Biochemist: The target is the probable endolytic peptidoglycan transglycosylase RlpA, from bacteria: MRLLKFVCFSSVLGLLYACSPKVSQQGKASYYADKFDGRKTASGEIFRNHKLTAAHKTLPFGTKVKVTNLNNGKTVKVRVNDRGPFVAGRIIDLSKKAAKKIDIDKEGVAKVKITYKK

The starting minibinder is: DLVDRLSPSQRAKYLKSEEKMDRLRREYARVYDKAGQDPDHPKVIRIARKAERFSEKFEENEARILRSLP

Backbone model:
């Protein structure tokens, strides 16, 4: 049955293209000092302590990232709007609001996993 | 906050170093975009190394200051 073989191929191909793989990265996170509130980020957006945003070296601006504090399992979703950090082992800098949501703000630096869609 | 625990002289140096880090971050972002967002472009590698080298010195100095506090 030639018609049946072509239908099966089309269905499988469509499913494969519909999946967006998630990527994860592990490292350390820190957060912005209060004095940066009101300064322009690398994206041109104004940084605000109270917004859920982050800095990453290479992720496109606007990328939505789930940050998991590996010490307590708490998570927060942030949007990339800046570049950096440039410290060995640090993969992301969080706004103060984002850091508070996952209890990083009192410790300064914490181990995290970040997850995002390509 | 570390800034609140510093002497006026230490605070001035710390804030100046933070401002330099911010300038290097903005320079990295411009170079990265101009290079087509290619992390392996020679100009991107050069500015990233500059920023990392300064950040390493900054972290070493901060650790030294923290060890000297009461």
């Amino acid at each position: 049955m030639r018609l049946l073989k072509f239908v099966c191929f089309s269905s499988v191909l469509g499913l494969l293209y519909a999946c967006s793989p998630k990527v994860s990265q592990q490292g350390k996170a820190s957060y912005y000092a209060d004095k940066f509130d009101g300064r322009k980020t690398a994206s041109g957006e104004i940084f605000r302590n109270h917004k859920l945003t982050a800095a990453h070296k290479t992720l496109p601006f606007g990328t939505k990232v789930k940050v998991t504090n590996l010490n307590n399992g708490k998570t927060v979703k942030v949007r990339v709007n800046d570049r950096g950090p440039f410290v060995a082992g640090r993969i992301i800098d969080l706004s103060k609001k984002a850091a508070k949501k996952i209890d990083i703000d009192k410790e300064g630096v914490a181990k995290v996993k970040i997850t995002y869609k390509k | 906050d570390l800034v609140d625990r510093l002497s006026p002289s230490q605070r001035a140096k710390y804030l100046k170093s933070e401002e330099k880090m911010d300038r290097l971050r903005r320079e990295y972002a411009r170079v990265y975009d101009k290079a087509g967002q290619d992390p392996d472009h020679p100009k991107v590698i050069r500015i990233a190394r500059k920023a990392e080298r300064f950040s390493e010195k900054f972290e070493e100095n901060e650790a030294r200051i923290l060890r000297s506090l009461p």

Where do they meet?

Structural biologist: Two binder helices face a site built largely from target loops, including Lys57, Arg83 and Phe86, with helical Lys35 and Phe36 alongside. All structures and binding outcomes here are computed, not measured.

Biochemist: What does p.Glu18Gln do?

Structural biologist: Glu18, in the binder's first helix, forms a salt bridge with target Lys35. Computed binding is essentially unchanged. Gln18 rests on target Phe36 and binder Val3 meets Lys35, so the bridge seems dispensable. The starting design remains the current lead.

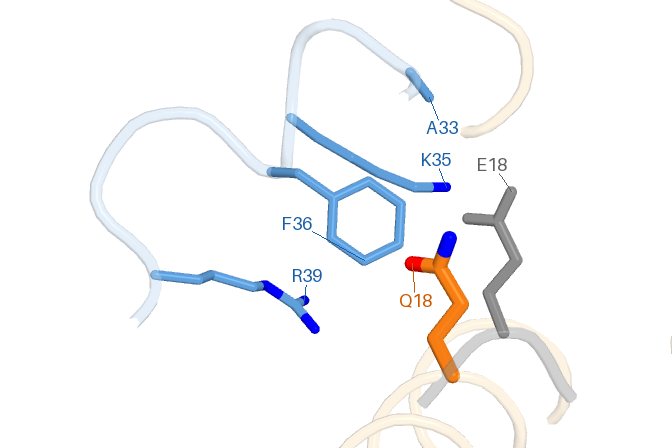
Replacement p.Glu18Gln, with the old side chain gray, the new orange, and target residues including Lys35 and Phe36 blue. Only one of the repeated predictions is pictured each time, with dashes for its possible hydrogen bonds; the text follows the consensus of the predictions, so the two can differ.

Biochemist: And p.Tyr28Trp/p.Ser55Lys?

Structural biologist: Binder Tyr28 lies against target Lys57, Arg83 and Phe86, hydrogen-bonding to Lys57's backbone; Ser55, in the second helix, bonds to Phe86's backbone. The variant is far inferior by the score and cannot be placed reliably. Either larger side chain might crowd these loops.

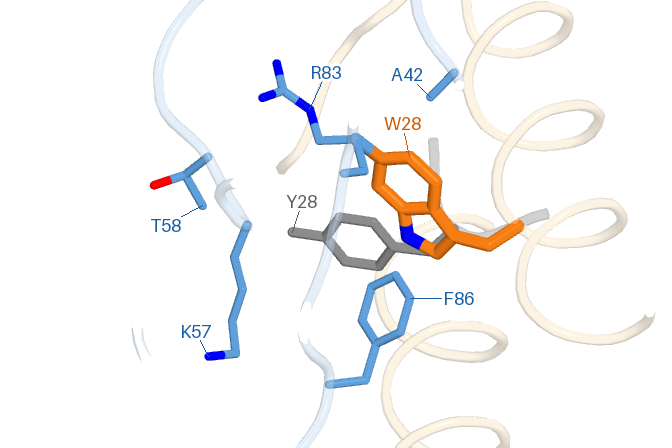
Replacement p.Tyr28Trp near target Lys57, Arg83 and Phe86.

Biochemist: What about p.Arg25Trp/p.Glu52Trp?

Structural biologist: Binder Arg25 pairs with target Asp82, bonds to Arg83's backbone and touches Phe86; binder Glu52 pairs with Lys57 and also touches Phe86. Computed binding goes down sharply. No dependable arrangement emerges, plausibly because bulky rings replace two salt bridges.

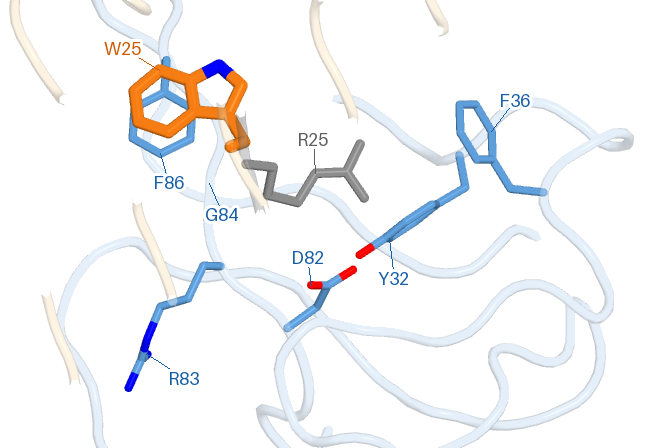
Replacement p.Arg25Trp, overlaid on the earlier pose, near target Asp82 and Arg83.

Biochemist: How does p.Ala29Asp/p.Pro39Gln fare?

Structural biologist: Binder Ala29 sits against target Arg83, while Pro39, in a binder loop, grazes target Thr58. This variant underperforms badly in silico, and its placement is uncertain. Aspartate may fit poorly despite the nearby positive charge, or losing proline may loosen the loop.

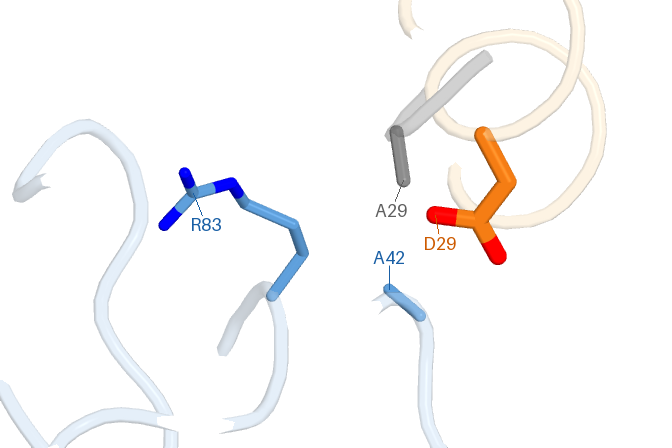
Replacement p.Ala29Asp near target Ala42 and Arg83.

Biochemist: And p.Leu15Ala?

Structural biologist: First-helix Leu15 only brushes target Lys35. The variant is about level by the score, so the current lead stays. Ala15 makes no lasting contact, suggesting leucine adds little here.

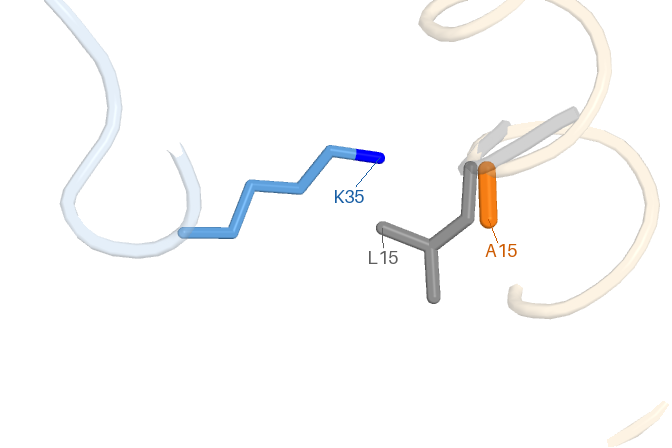
Replacement p.Leu15Ala with target Lys35.

Biochemist: What happens with p.Met21Ser/p.Tyr32Gln?

Structural biologist: Binder Met21 touches target Phe86; binder Tyr32 touches target Thr58 and Arg83, bonding to Thr58's backbone. This is expected to be a much weaker binder. Its position is unresolved, perhaps because both replacements remove nonpolar surface.

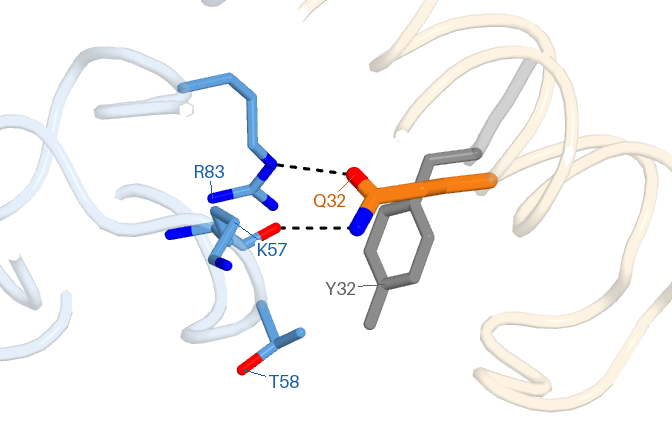
Replacement p.Tyr32Gln near target Thr58 and Arg83.

Biochemist: And p.Glu18Ala/p.Tyr28Asn?

Structural biologist: Binder Glu18 pairs with target Lys35, and Tyr28 spans target Lys57, Arg83 and Phe86. Computed binding falls steeply, leaving no trustworthy complex. Asparagine probably cannot match the ring's reach, though the pair doesn't isolate that effect.

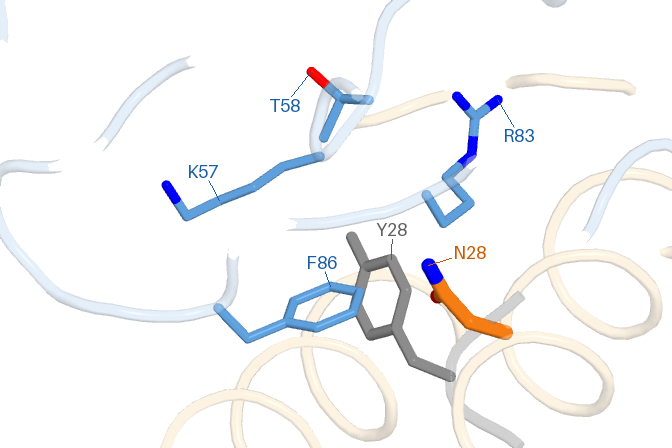
Replacement p.Tyr28Asn near target Lys57, Arg83 and Phe86.

Biochemist: What about p.Glu18Ala/p.Leu66Lys?

Structural biologist: Binder Glu18 has that same salt bridge; second-helix Leu66 has no consistent target partner. The variant outperforms in silico and becomes the current lead. Ala18 meets target Phe36, while Lys66 remains unengaged. The binder shifts: its Asp22 reaches target Arg39 and its Arg26 bonds to target Lys40's backbone, while its Arg25, Tyr32 and Glu59 lose some packing. The new seating may explain the gain, but neither replacement earns sole credit.

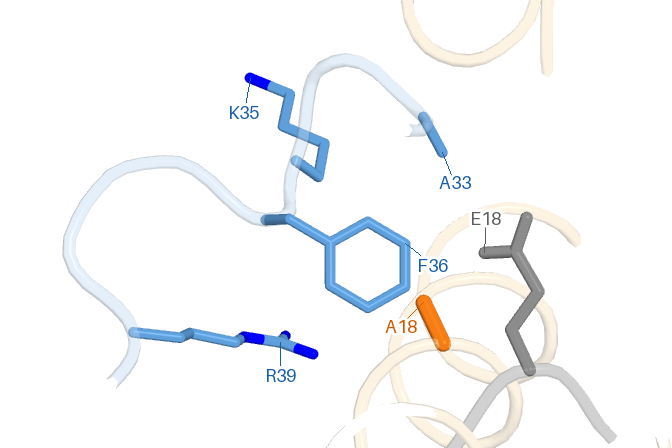
Replacement p.Glu18Ala near target Lys35 and Phe36.

Biochemist: What does p.Tyr32Arg do?

Structural biologist: Binder Tyr32 rests on target Thr58. The variant is far inferior by the score. Arg32 still reaches Thr58, but binder Ala29 loses target Arg83. A flexible, positive side chain probably suits this basic neighborhood less well than a ring.

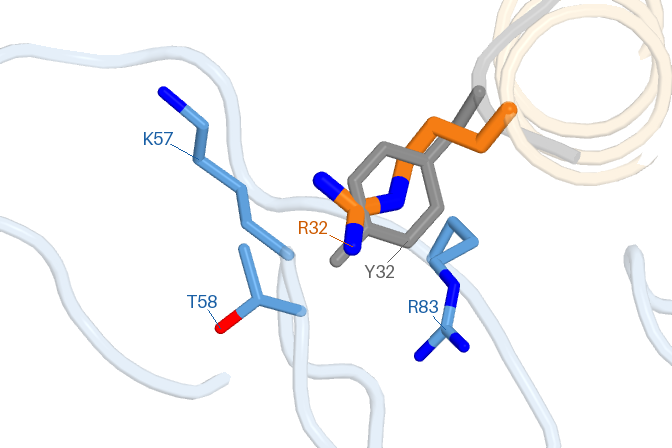
Replacement p.Tyr32Arg near target Lys57, Thr58 and Arg83.

Biochemist: And p.Met21Glu/p.Tyr28Gln?

Structural biologist: Both original binder residues touch target Phe86, and Tyr28 retains its bond to target Lys57. Predicted binding drops greatly, with no reliable placement. Polar replacements may cover Phe86 poorly.

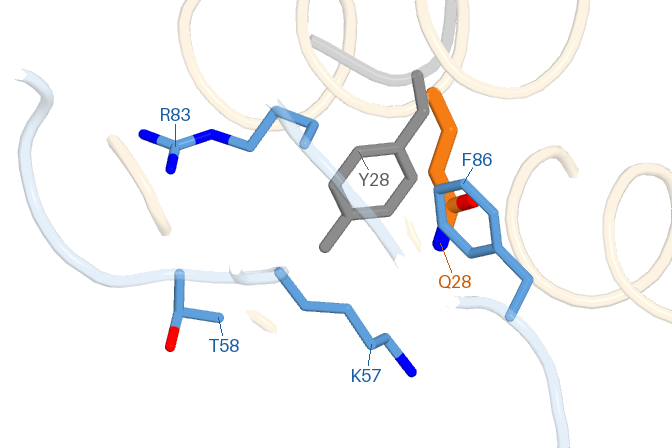
Replacement p.Tyr28Gln, overlaid on the earlier pose, near target Lys57 and Phe86.

Biochemist: How about p.Arg25His/p.Ala51Ile?

Structural biologist: Binder Arg25 now pairs with target Asp93, touches the target's own Tyr32 and bonds to Arg83's backbone; binder Ala51 adjoins target Phe86. The variant underperforms severely in silico, and its contacts are uncertain. Histidine may fall short of Asp93, or isoleucine may crowd Phe86.

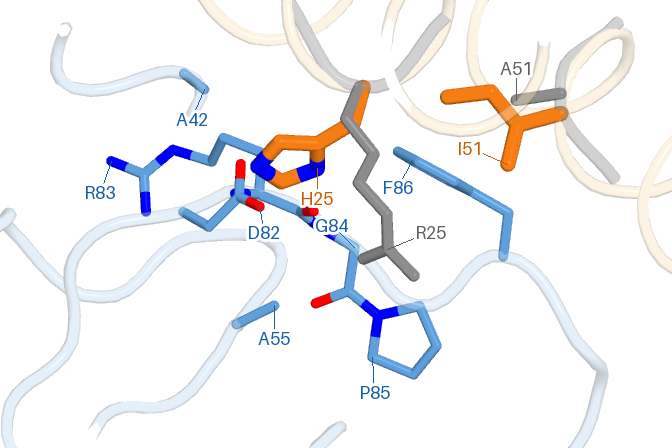
Replacements p.Arg25His/p.Ala51Ile, overlaid on the earlier pose, near target Arg83 and Phe86.

Biochemist: And p.Asp22Leu/p.Tyr28Arg?

Structural biologist: Binder Asp22 touches target Phe36 and Arg39; Tyr28 still spans target Lys57, Arg83 and Phe86. A much weaker binder is expected. No convincing complex forms, possibly because Lys57 and Arg83 repel the incoming arginine.

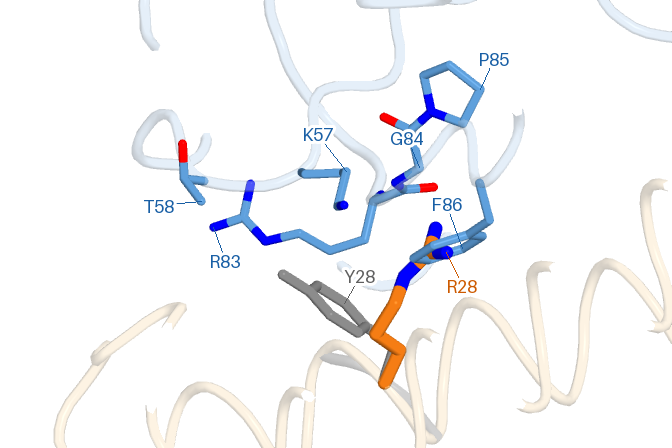
Replacement p.Tyr28Arg, overlaid on the earlier pose, near target Lys57 and Arg83.

Biochemist: What of p.Ala29Leu/p.Ser55Val?

Structural biologist: Binder Ala29 adjoins target Arg83, and Ser55 now just skims target Phe86 and Val87. Computed binding goes down steeply, with no settled orientation. Leucine may need too much room, or valine may destabilize the helix.

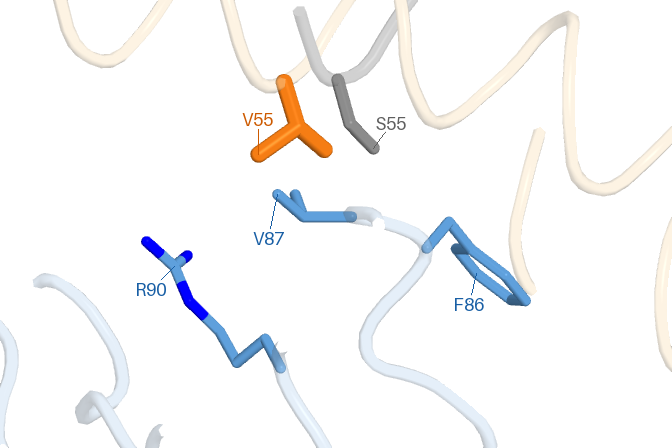
Replacement p.Ser55Val near target Phe86 and Val87.

Biochemist: And p.Asp1Lys/p.Tyr28Asp?

Structural biologist: The binder's terminal Asp1 touches like-charged target Asp34; Tyr28 holds its usual partners. This variant is greatly inferior by the score and cannot be positioned with confidence. Losing the ring probably outweighs any relief of repulsion.

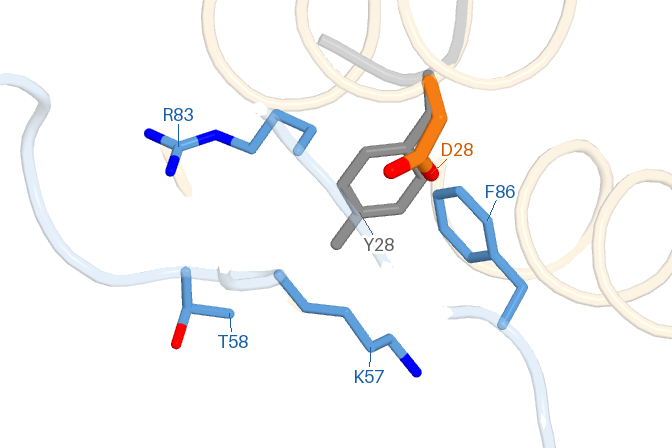
Replacement p.Tyr28Asp, overlaid on the earlier pose, near target Arg83 and Phe86.

Biochemist: How does p.Ala18Ile/p.Glu52Gln fare?

Structural biologist: Binder Ala18 touches target Phe36, and Glu52 touches target Phe86. Computed binding goes up, making this the current lead. Ile18 reaches target Lys35, Phe36 and Arg39, while Gln52 keeps Phe86. Binder Tyr14 and Met21 also gain Lys35 and Phe36, respectively. Broader nonpolar packing is a plausible cause, although neutralizing position 52 may contribute.

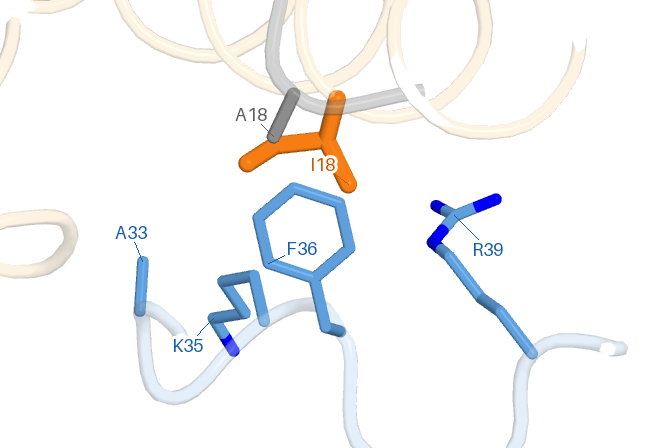
Replacement p.Ala18Ile near target Lys35, Phe36 and Arg39.

Biochemist: And p.Glu19Tyr/p.Tyr32Ser?

Structural biologist: Binder Glu19 forms a salt bridge with target Arg39; binder Tyr32 touches target Thr58 and bonds to its backbone. The variant underperforms in silico. Tyr19 lies against Arg39, but Ser32 has no stable partner, and binder Ile18 and Ala29 lose target Arg39 and Arg83, respectively. Losses in either patch could be responsible.

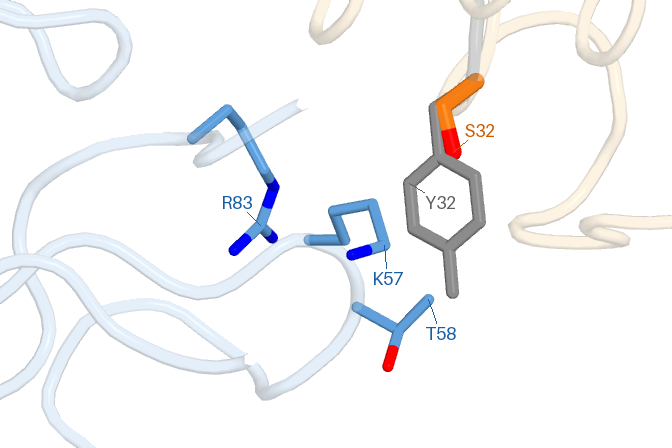
Replacement p.Tyr32Ser with target Thr58 and Arg83.

Biochemist: What about p.Ile18Glu/p.Arg25Met?

Structural biologist: Binder Ile18 covers the patch around target Phe36, while Arg25 links target Asp93 and Arg83's backbone. Far weaker binding is predicted, with no clear docking arrangement. Methionine cannot reproduce those polar links, and glutamate probably packs less well than isoleucine.

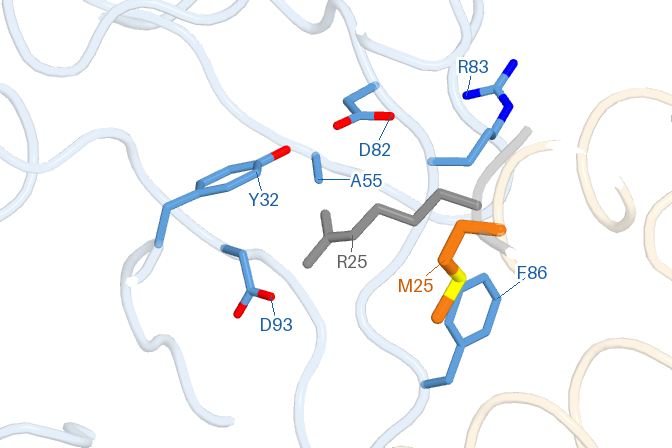
Replacement p.Arg25Met, overlaid on the earlier pose, near target Arg83 and Asp93.

Biochemist: And p.Asp22Ala?

Structural biologist: First-helix Asp22 lies against target Phe36 and Arg39. The variant is superior by the score and becomes the current lead. Ala22 only grazes those residues and target Lys40. However, binder Arg25 gains packing against target Arg83, and binder Arg26 against target Lys40 and Thr41, although binder Tyr32 loses its hydrogen bond. A small, helix-favoring residue may let its neighbors settle closer.

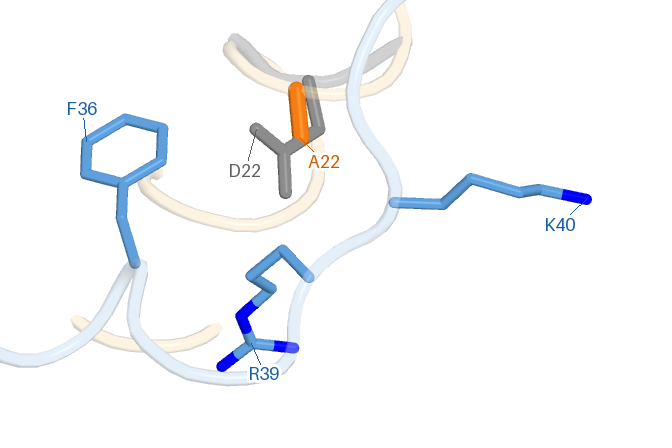
Replacement p.Asp22Ala near target Phe36, Arg39 and Lys40.

Biochemist: Which design is best overall?

Structural biologist: The one carrying p.Glu18Ile/p.Asp22Ala/p.Glu52Gln/p.Leu66Lys: DLVDRLSPSQRAKYLKSIEKMARLRREYARVYDKAGQDPDHPKVIRIARKAQRFSEKFEENEARIKRSLP

It is expected to be a much stronger binder than the start, and its interface is confidently modelled.

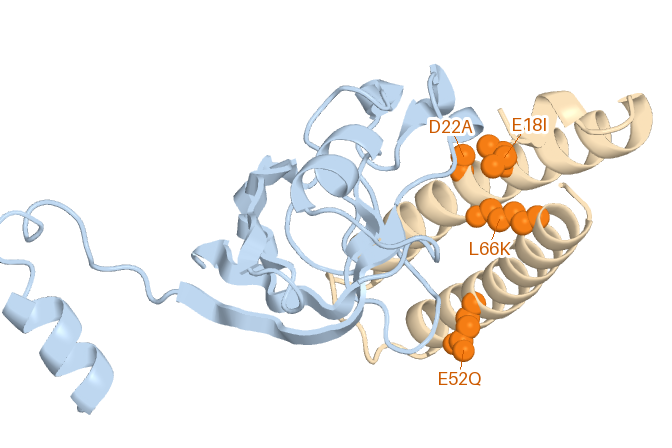
The final complex, with the target pale blue, the binder pale orange and side chains differing from the start as orange spheres.

Biochemist: What does this target want from a binder?

Structural biologist: The predictions favor an interface carried mainly by the first helix. Binder Arg25 supplies a long, positive side chain for target Asp93 and Arg83's backbone. Binder Tyr28 supplies a ring and hydrogen bond among target Lys57, Arg83 and Phe86, and binder Tyr32 covers target Thr58. Nonpolar Ile18 and Met21 suit target Phe36, while small Ala22 appears to help binder Arg26 approach target Lys40. Binder Ala51 and Gln52 flank Phe86, and binder Glu19 and Glu59 pair with target Arg39 and Arg90, respectively.

The predictions disfavor arginine at binder position 32. They also disfavor replacing Arg25 or Tyr28, shrinking binder Tyr32, or enlarging binder positions 29, 51 and 55, although that evidence comes entirely from paired replacements.